Scientist: The target is a cell division protein: MPTIKLTTFISSSQEIVFDLSRSIDLHKISTQKTNEEAIAGITTGLINLEESVTWRAKHFGIYQKLTSKITAFERPHSFIDEMVKGAFKSFKHQHIFKKTENLIEMIDIFEYKSPLGIFGKLADTIFLEIYMTNLLKERNQIIKEFAESDKWKIILKEDLYK

The starting minibinder is: EKKEEALKAFLELVEKIKEKTKAPSTLKQFAPYLYQFKSGDYTLYFNPERGLMYVEGKKPFPFNFGPNEKYSYKFKIDKNGKVDFIIIKKLKQ

The predicted pose of the binder on its target:
Amino acid sequence: MPTIKLTTFISSSQEIVFDLSRSIDLHKISTQKTNEEAIAGITTGLINLEESVTWRAKHFGIYQKLTSKITAFERPHSFIDEMVKGAFKSFKHQHIFKKTENLIEMIDIFEYKSPLGIFGKLADTIFLEIYMTNLLKERNQIIKEFAESDKWKIILKEDLYK
Amino acid sequence: EKKEEALKAFLELVEKIKEKTKAPSTLKQFAPYLYQFKSGDYTLYFNPERGLMYVEGKKPFPFNFGPNEKYSYKFKIDKNGKVDFIIIKKLKQ
Repeated sequence: MPTIKLTTFISSSQEIVFDLSRSIDLHKISTQKTNEEAIAGITTGLINLEESVTWRAKHFGIYQKLTSKITAFERPHSFIDEMVKGAFKSFKHQHIFKKTENLIEMIDIFEYKSPLGIFGKLADTIFLEIYMTNLLKERNQIIKEFAESDKWKIILKEDLYK
Repeated sequence: EKKEEALKAFLELVEKIKEKTKAPSTLKQFAPYLYQFKSGDYTLYFNPERGLMYVEGKKPFPFNFGPNEKYSYKFKIDKNGKVDFIIIKKLKQ
């Protein structure tokens, strides 16, 4: 079962980084290349425990749907989303936020099983892993840019953060 | 009221830029509170509910206008039809 682990260091507060990471609206901004739309569930704002969202996105020229649900949530330290329905056999995405002296260490652990036998060849499995890794890196770069600038204030209510 | 005036001013700015530029431009609404306008190298994020705008491009600009602050916009299109600059100024009130 492929596992993708990414670490991103962000000069911001733990709460800002945590909440940007669960913002449906920031996700839409970070995935514009795939025309990702939130079409069901929580379609705007911040997603919380037991809530779900259905995404429709274009991958490899084909629109696909994926529903994920928040199954664990401990603000501002971690949350987990898991696939309820989609092209994967399964996935689990752990989001971990560790406060260091000057930075937030944002850790993503994404575990998945190949879609429904489509990737029966080793080369196709490696291609999917590289593709998913690049998508996650692009997402994480946008979170970093918003958190380290004043852009986060457009999405989050500034009064709620220190 | 002031939210409606701010949104109207933002949309008028976007339309004026779209009319003058030859660069690809998009306007998207990601939430009731969140607009994004892109033209060439410039990106504007606008929150009409709080009267906040962020302008990203070749030159840095002020981004935060409080609910009772007034502002003006200026922009210029270069000889190649691209946005040269967008300037947003707080008016002293």

All structures and binding outcomes here are computed predictions, and none has been measured.

How does predicted affinity change with the binder swap Tyr54Ile?

Colleague: It rises, and this mutant becomes the running best. On the binder's fourth strand, Tyr54 rests against the target's Lys151 and Ile154, whereas isoleucine meets Asp150 and Lys151. Elsewhere, binder Ala31 reaches target Thr44, binder Tyr33 hydrogen-bonds to the target's Gly45 backbone, and binder Leu34 meets target Asp25. The smaller side chain may let the whole face settle better.

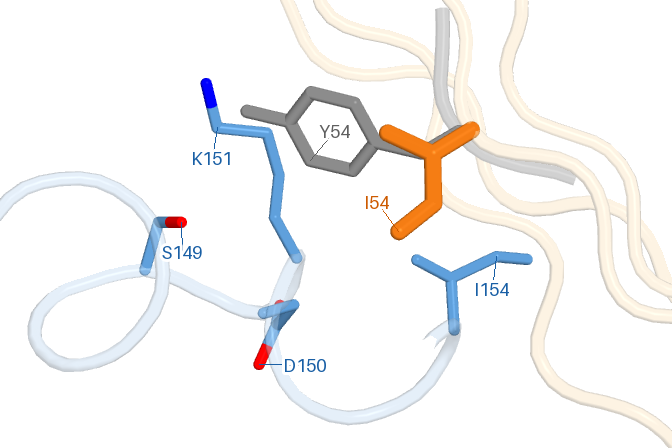
Tyr54Ile, with the old side chain gray, the new one orange, and target Ser149, Asp150, Lys151 and Ile154 blue. Here and below, any dashes link polar atoms that lie close in one sampled model; the text follows the consensus of the predictions, so the two can differ.

Scientist: Does Tyr42Phe weaken or strengthen binding?

Colleague: It strengthens predicted binding and is carried forward. The swap removes a hydroxyl on the third strand, but neither ring makes lasting contact with the target, so the contacts don't explain the gain.

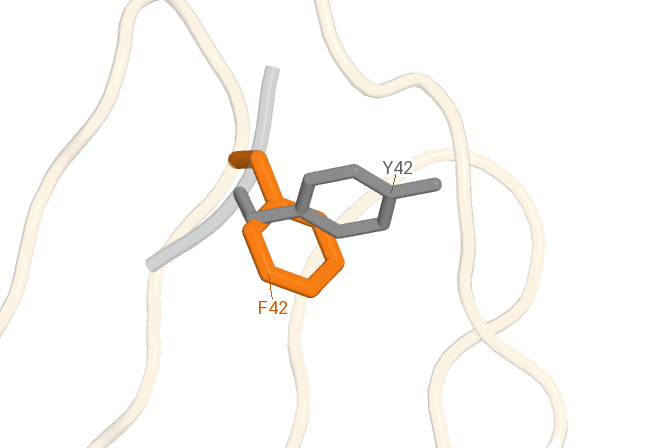
Tyr42Phe, with no target residue near enough to draw.

Scientist: Is complex formation favoured or disfavoured by Phe30Leu?

Colleague: Strongly disfavoured in the prediction, so Phe30 stays. This first-strand residue lies against the target's Lys28, Ile29 and Gln32. Leucine keeps the backbone hydrogen bond to target Lys28 but loses that packing, and the contacts recently gained by binder Ala31, Tyr33 and Leu34 go too. Covering this stretch probably takes a broad, flat ring.

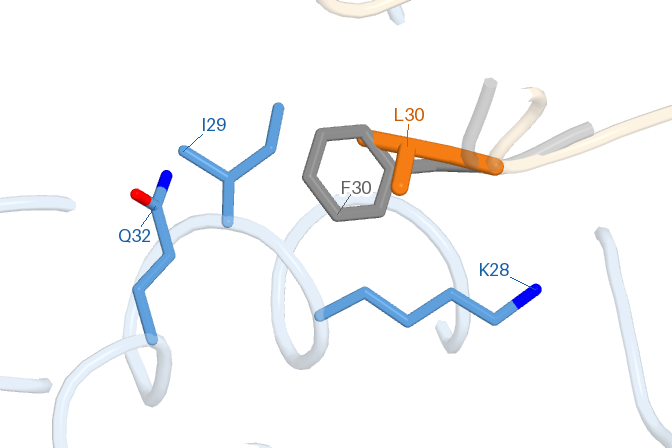
Phe30Leu beside target Lys28, Ile29 and Gln32.

Scientist: Does the Ala31Ser mutant bind more tightly or more loosely than the running best?

Colleague: Far more loosely, as modelled, so Ala31 stays. Both first-strand residues touch target Thr44, and serine adds a hydrogen bond to target Asp25. However, binder Tyr33 loses its hold on that aspartate and on the target's Gly45 backbone. Serine may compete with the tyrosine, a loss that new packing on target Thr44 and Ile29 apparently cannot repay.

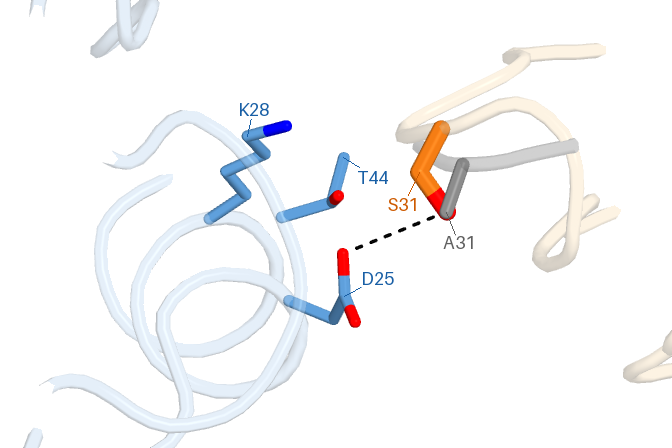
Ala31Ser with target Asp25, Lys28 and Thr44.

Scientist: Describe the change in predicted affinity from Gly51Ile.

Colleague: It falls sharply, and glycine stays. Neither residue steadily touches the target from this fourth-strand position. Binder Tyr45 gains contact with target Lys151, but binder Ala31, Tyr33 and Leu34 lose their links to target Thr44, Gly45 and Asp25. Perhaps a branched side chain strains a backbone shape that glycine allows.

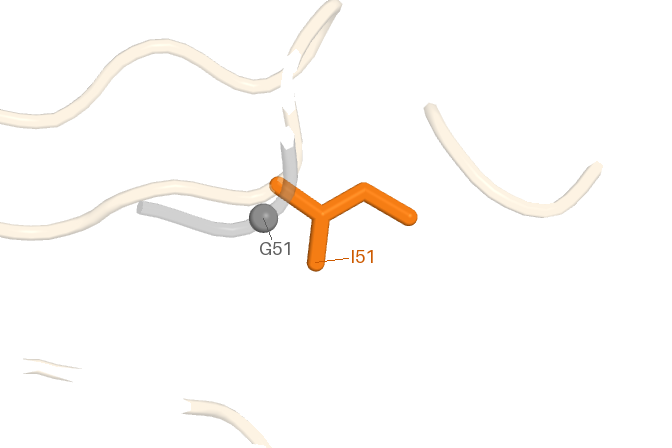
Gly51Ile, with no target residue within drawing range.

Scientist: Is binding weakened or strengthened by Arg50His?

Colleague: Strengthened, in the prediction, making this the running best. From a binder loop, arginine hydrogen-bonds to the target backbone at Lys153 and Leu156. Histidine keeps the Lys153 bond and lies against target Leu156 and Lys157. Its compact polar ring seems suited to bonding and packing at once.

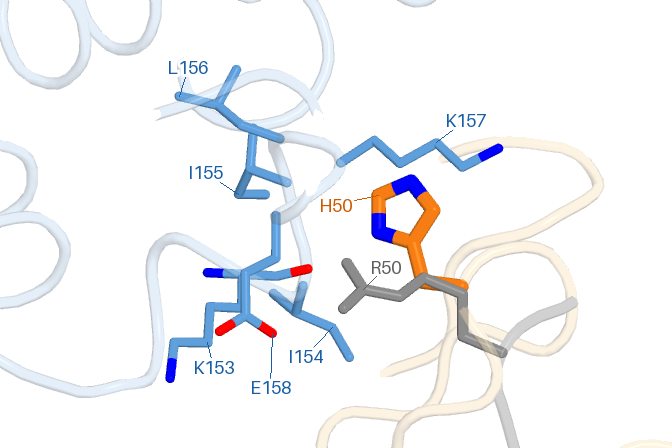
Arg50His alongside the target stretch from Lys153 to Glu158.

Scientist: Does His50Gln favour or disfavour the complex?

Colleague: It heavily disfavours the modelled complex, so His50 stays. Glutamine makes the same backbone bonds as arginine but gives up the ring's packing on target Leu156 and Lys157. Binder Tyr33 and Leu34 pick up target Ile155, while binder Pro62 leaves target Asp150. Hydrogen bonding alone appears insufficient here.

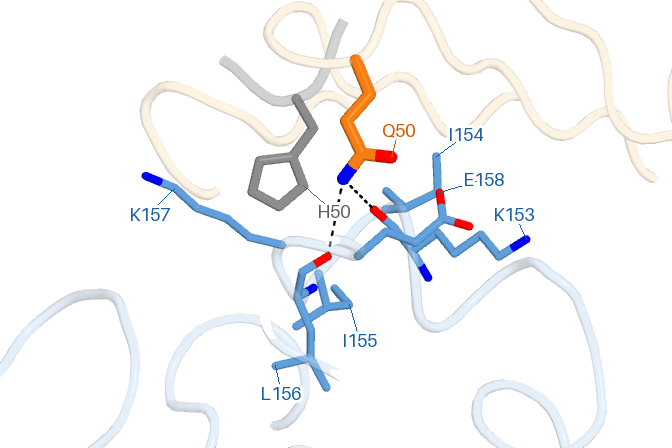
His50Gln alongside target Lys153 through Glu158.

Scientist: Is the Phe46Ile mutant a tighter or looser binder than the running best?

Colleague: Looser, by prediction, so Phe46 stays. Either residue only grazes target Ile154 from the third strand. Binder His50 gains target Ile155, and binder Pro62 loses target Asp150. The ring may support the binder's own fold, but the direct contacts give no clear explanation.

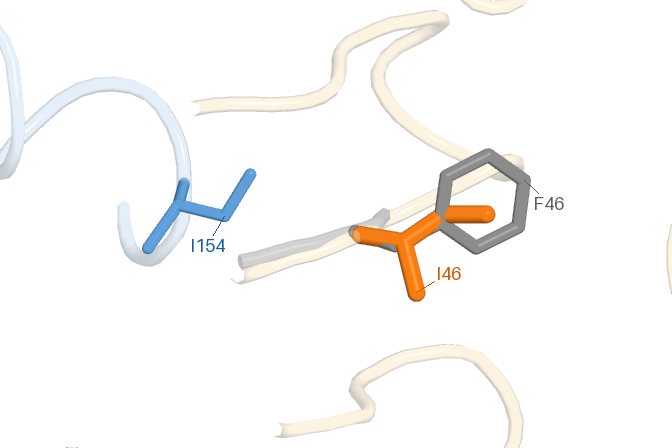
Phe46Ile near target Ile154.

Scientist: What happens to predicted affinity with Ile54Glu?

Colleague: It drops steeply, and the swap is discarded. Glutamate still touches target Lys151 and Ile154, but forms no salt bridge with the lysine. Binder Leu34 and Asn47 lose their packing on target Ile154, while binder Lys59 and Pro60 meet target Asp150. A charge is probably costly against these hydrocarbon surfaces.

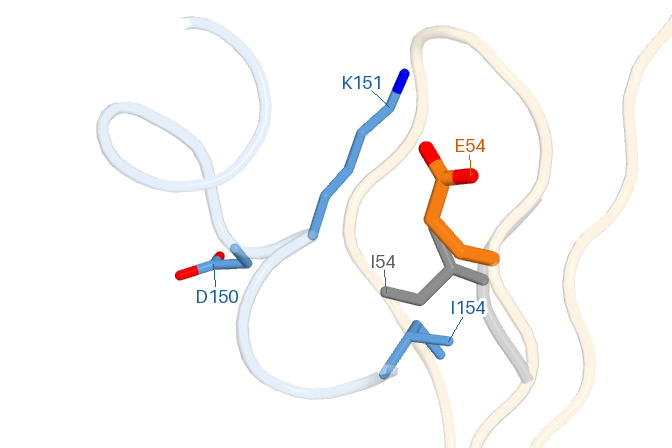
Ile54Glu with target Asp150, Lys151 and Ile154.

Scientist: Does Asn47Phe strengthen binding or weaken it?

Colleague: It greatly weakens predicted binding, so Asn47 stays. On the third strand, asparagine rests against target Ile154 and hydrogen-bonds to its backbone. A phenyl ring cannot make such a bond and may crowd the site. The mutant cannot be placed reliably on the target, though, so its contacts are unknown.

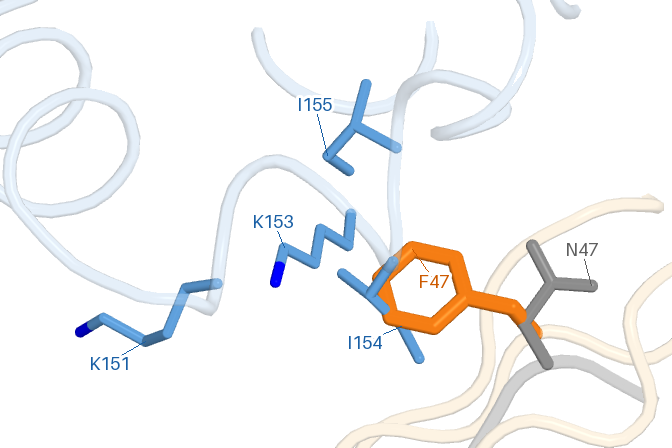
Asn47Phe laid onto the earlier design's pose, with target Lys151, Lys153, Ile154 and Ile155.

Scientist: Is the complex favoured or disfavoured by Phe30Gln?

Colleague: Strongly disfavoured, as computed, and phenylalanine stays. The backbone bond to target Lys28 survives, but the packing on target Lys28, Ile29 and Gln32 disappears. The binder's own Lys28 also loses its hydrogen bond to target Gln32. A flexible amide seems a poor substitute for the ring.

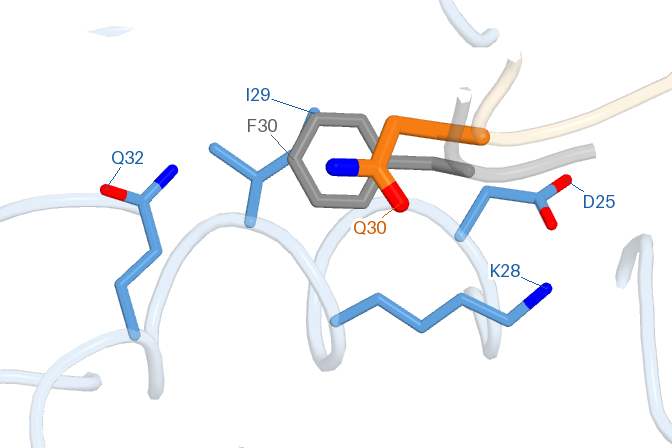
Phe30Gln beside target Asp25, Lys28, Ile29 and Gln32.

Scientist: Does Phe30Ile make binding tighter or looser than in the running best?

Colleague: Much looser in the prediction, so it is dropped. Like glutamine, isoleucine keeps only the backbone bond, and binder Lys28 again lets go of target Gln32. Together with leucine, this suggests that hydrophobicity is not enough without the ring's shape and reach.

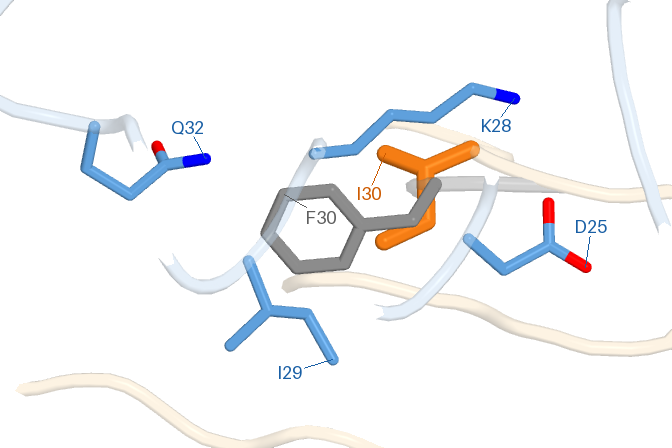
Phe30Ile beside target Asp25, Lys28, Ile29 and Gln32.

Scientist: How does predicted affinity respond to Ile54Val?

Colleague: It falls, so Ile54 stays. Valine, one carbon smaller, keeps target Ile154 but no longer reaches target Lys151. Binder Leu52 also loses target Ile154, and binder Pro60 replaces Pro62 against target Asp150. Valine probably underfills the space.

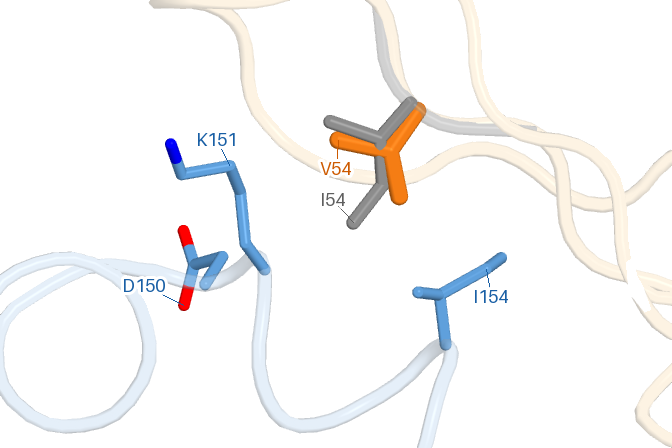
Ile54Val with target Asp150, Lys151 and Ile154.

Scientist: Does Ile54Asp weaken or strengthen binding?

Colleague: It weakens computed binding severely and is not kept. Aspartate touches target Ile154 but misses Lys151. Binder Leu34 and Asn47 stop packing on that isoleucine, although binder Pro60 reaches it. Aspartate seems to combine valine's short reach with glutamate's unwelcome charge.

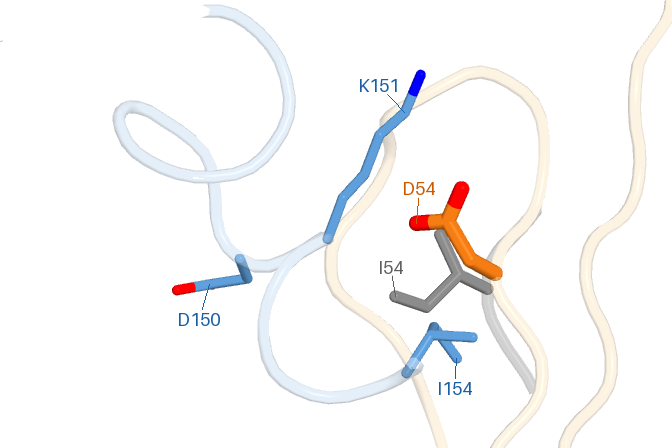
Ile54Asp with target Asp150, Lys151 and Ile154.

Scientist: Does Ile54Met favour or disfavour complex formation?

Colleague: It is predicted to disfavour it, so isoleucine remains. Methionine retains target Lys151 and Ile154 and extends to Phe146. Yet binder Lys28 and Phe30 both lose target Gln32, and binder Leu34 loses target Ile154. The longer chain may gain local contact at the expense of fit elsewhere.

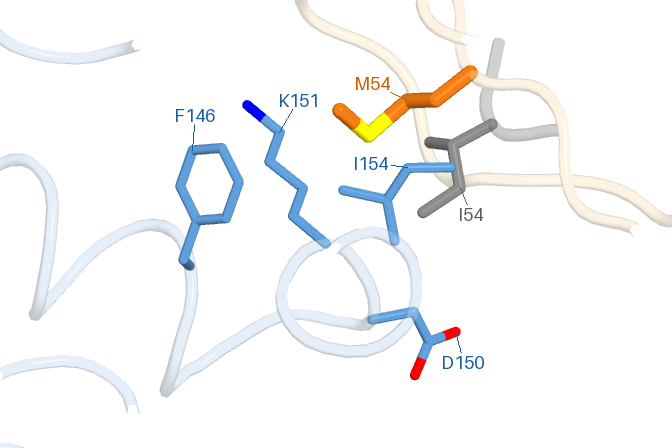
Ile54Met with target Phe146, Asp150, Lys151 and Ile154.

Scientist: Does the Ile54Phe mutant hold the target more tightly or more loosely than the running best?

Colleague: Far more loosely, as modelled, and it is set aside. The ring keeps target Lys151 and Ile154 and adds Asp150, so the contacts alone don't explain the loss. Since tyrosine also trails isoleucine, a rigid aromatic may fit awkwardly here.

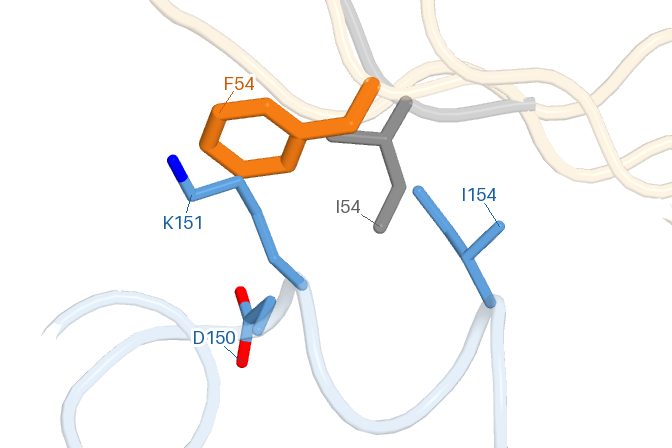
Ile54Phe with target Asp150, Lys151 and Ile154.

Scientist: Describe what His50Trp does to predicted affinity.

Colleague: It falls a long way, so histidine stays. Tryptophan spreads across target Ile154 through Lys157 but loses the bond to the target's Lys153 backbone. Binder Lys89 also comes close to that lysine, bringing like charges together. The extra surface apparently cannot offset these costs.

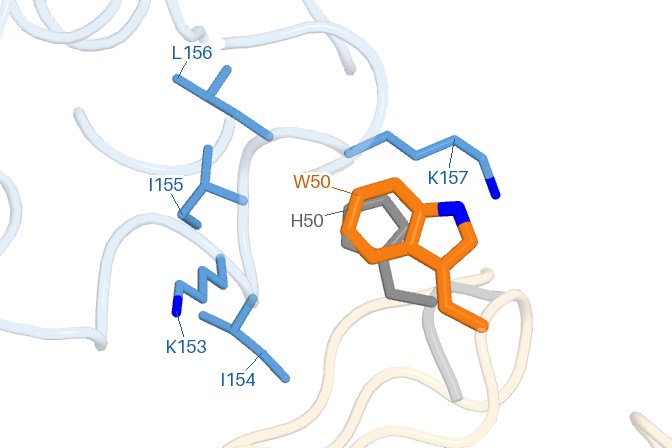
His50Trp alongside target Lys153 through Lys157.

Scientist: Which design is best overall?

Colleague: The one carrying Tyr54Ile, Tyr42Phe and Arg50His. Its predicted binding is far better than the starting design's, and its interface is modelled with confidence. Its sequence is: EKKEEALKAFLELVEKIKEKTKAPSTLKQFAPYLYQFKSGDFTLYFNPEHGLMIVEGKKPFPFNFGPNEKYSYKFKIDKNGKVDFIIIKKLKQ

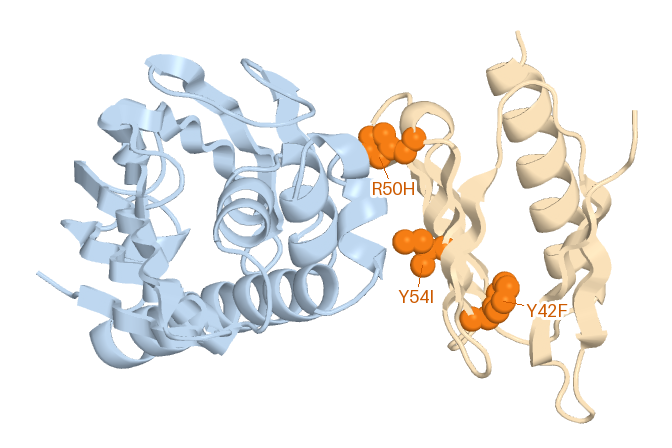
The final complex, with the target pale blue, the binder pale orange and the side chains changed from the start as orange spheres.

Scientist: What does this target want from a binder?

Colleague: The predictions favour a binder that covers two patches. At the first, they favour phenylalanine at binder position 30, against target Lys28, Ile29 and Gln32. Beside it, a small nonpolar Ala31 seems to leave binder Tyr33 free to bond with target Asp25 and Gly45.

At the second, binder Leu34, Tyr45 and Leu52 gather around target Ile154, binder Asn47 bonds to its backbone, and binder Glu56 forms a salt bridge with target Lys151. Of these, only Asn47 is tested by a swap. Binder position 54 does best with a medium-sized, branched hydrocarbon, isoleucine, and position 50 with histidine, which both packs and bonds to the target backbone. Away from the main contacts, the predictions prefer binder Phe42, Phe46 and Gly51.

They argue against losing the ring at 30, serine at 31, bulk at 47 or 51, glutamine or tryptophan at 50, and acids or aromatics at 54, where valine and methionine cost less. Added local contact is a poor guide unless the rest of the predicted interface is weighed too.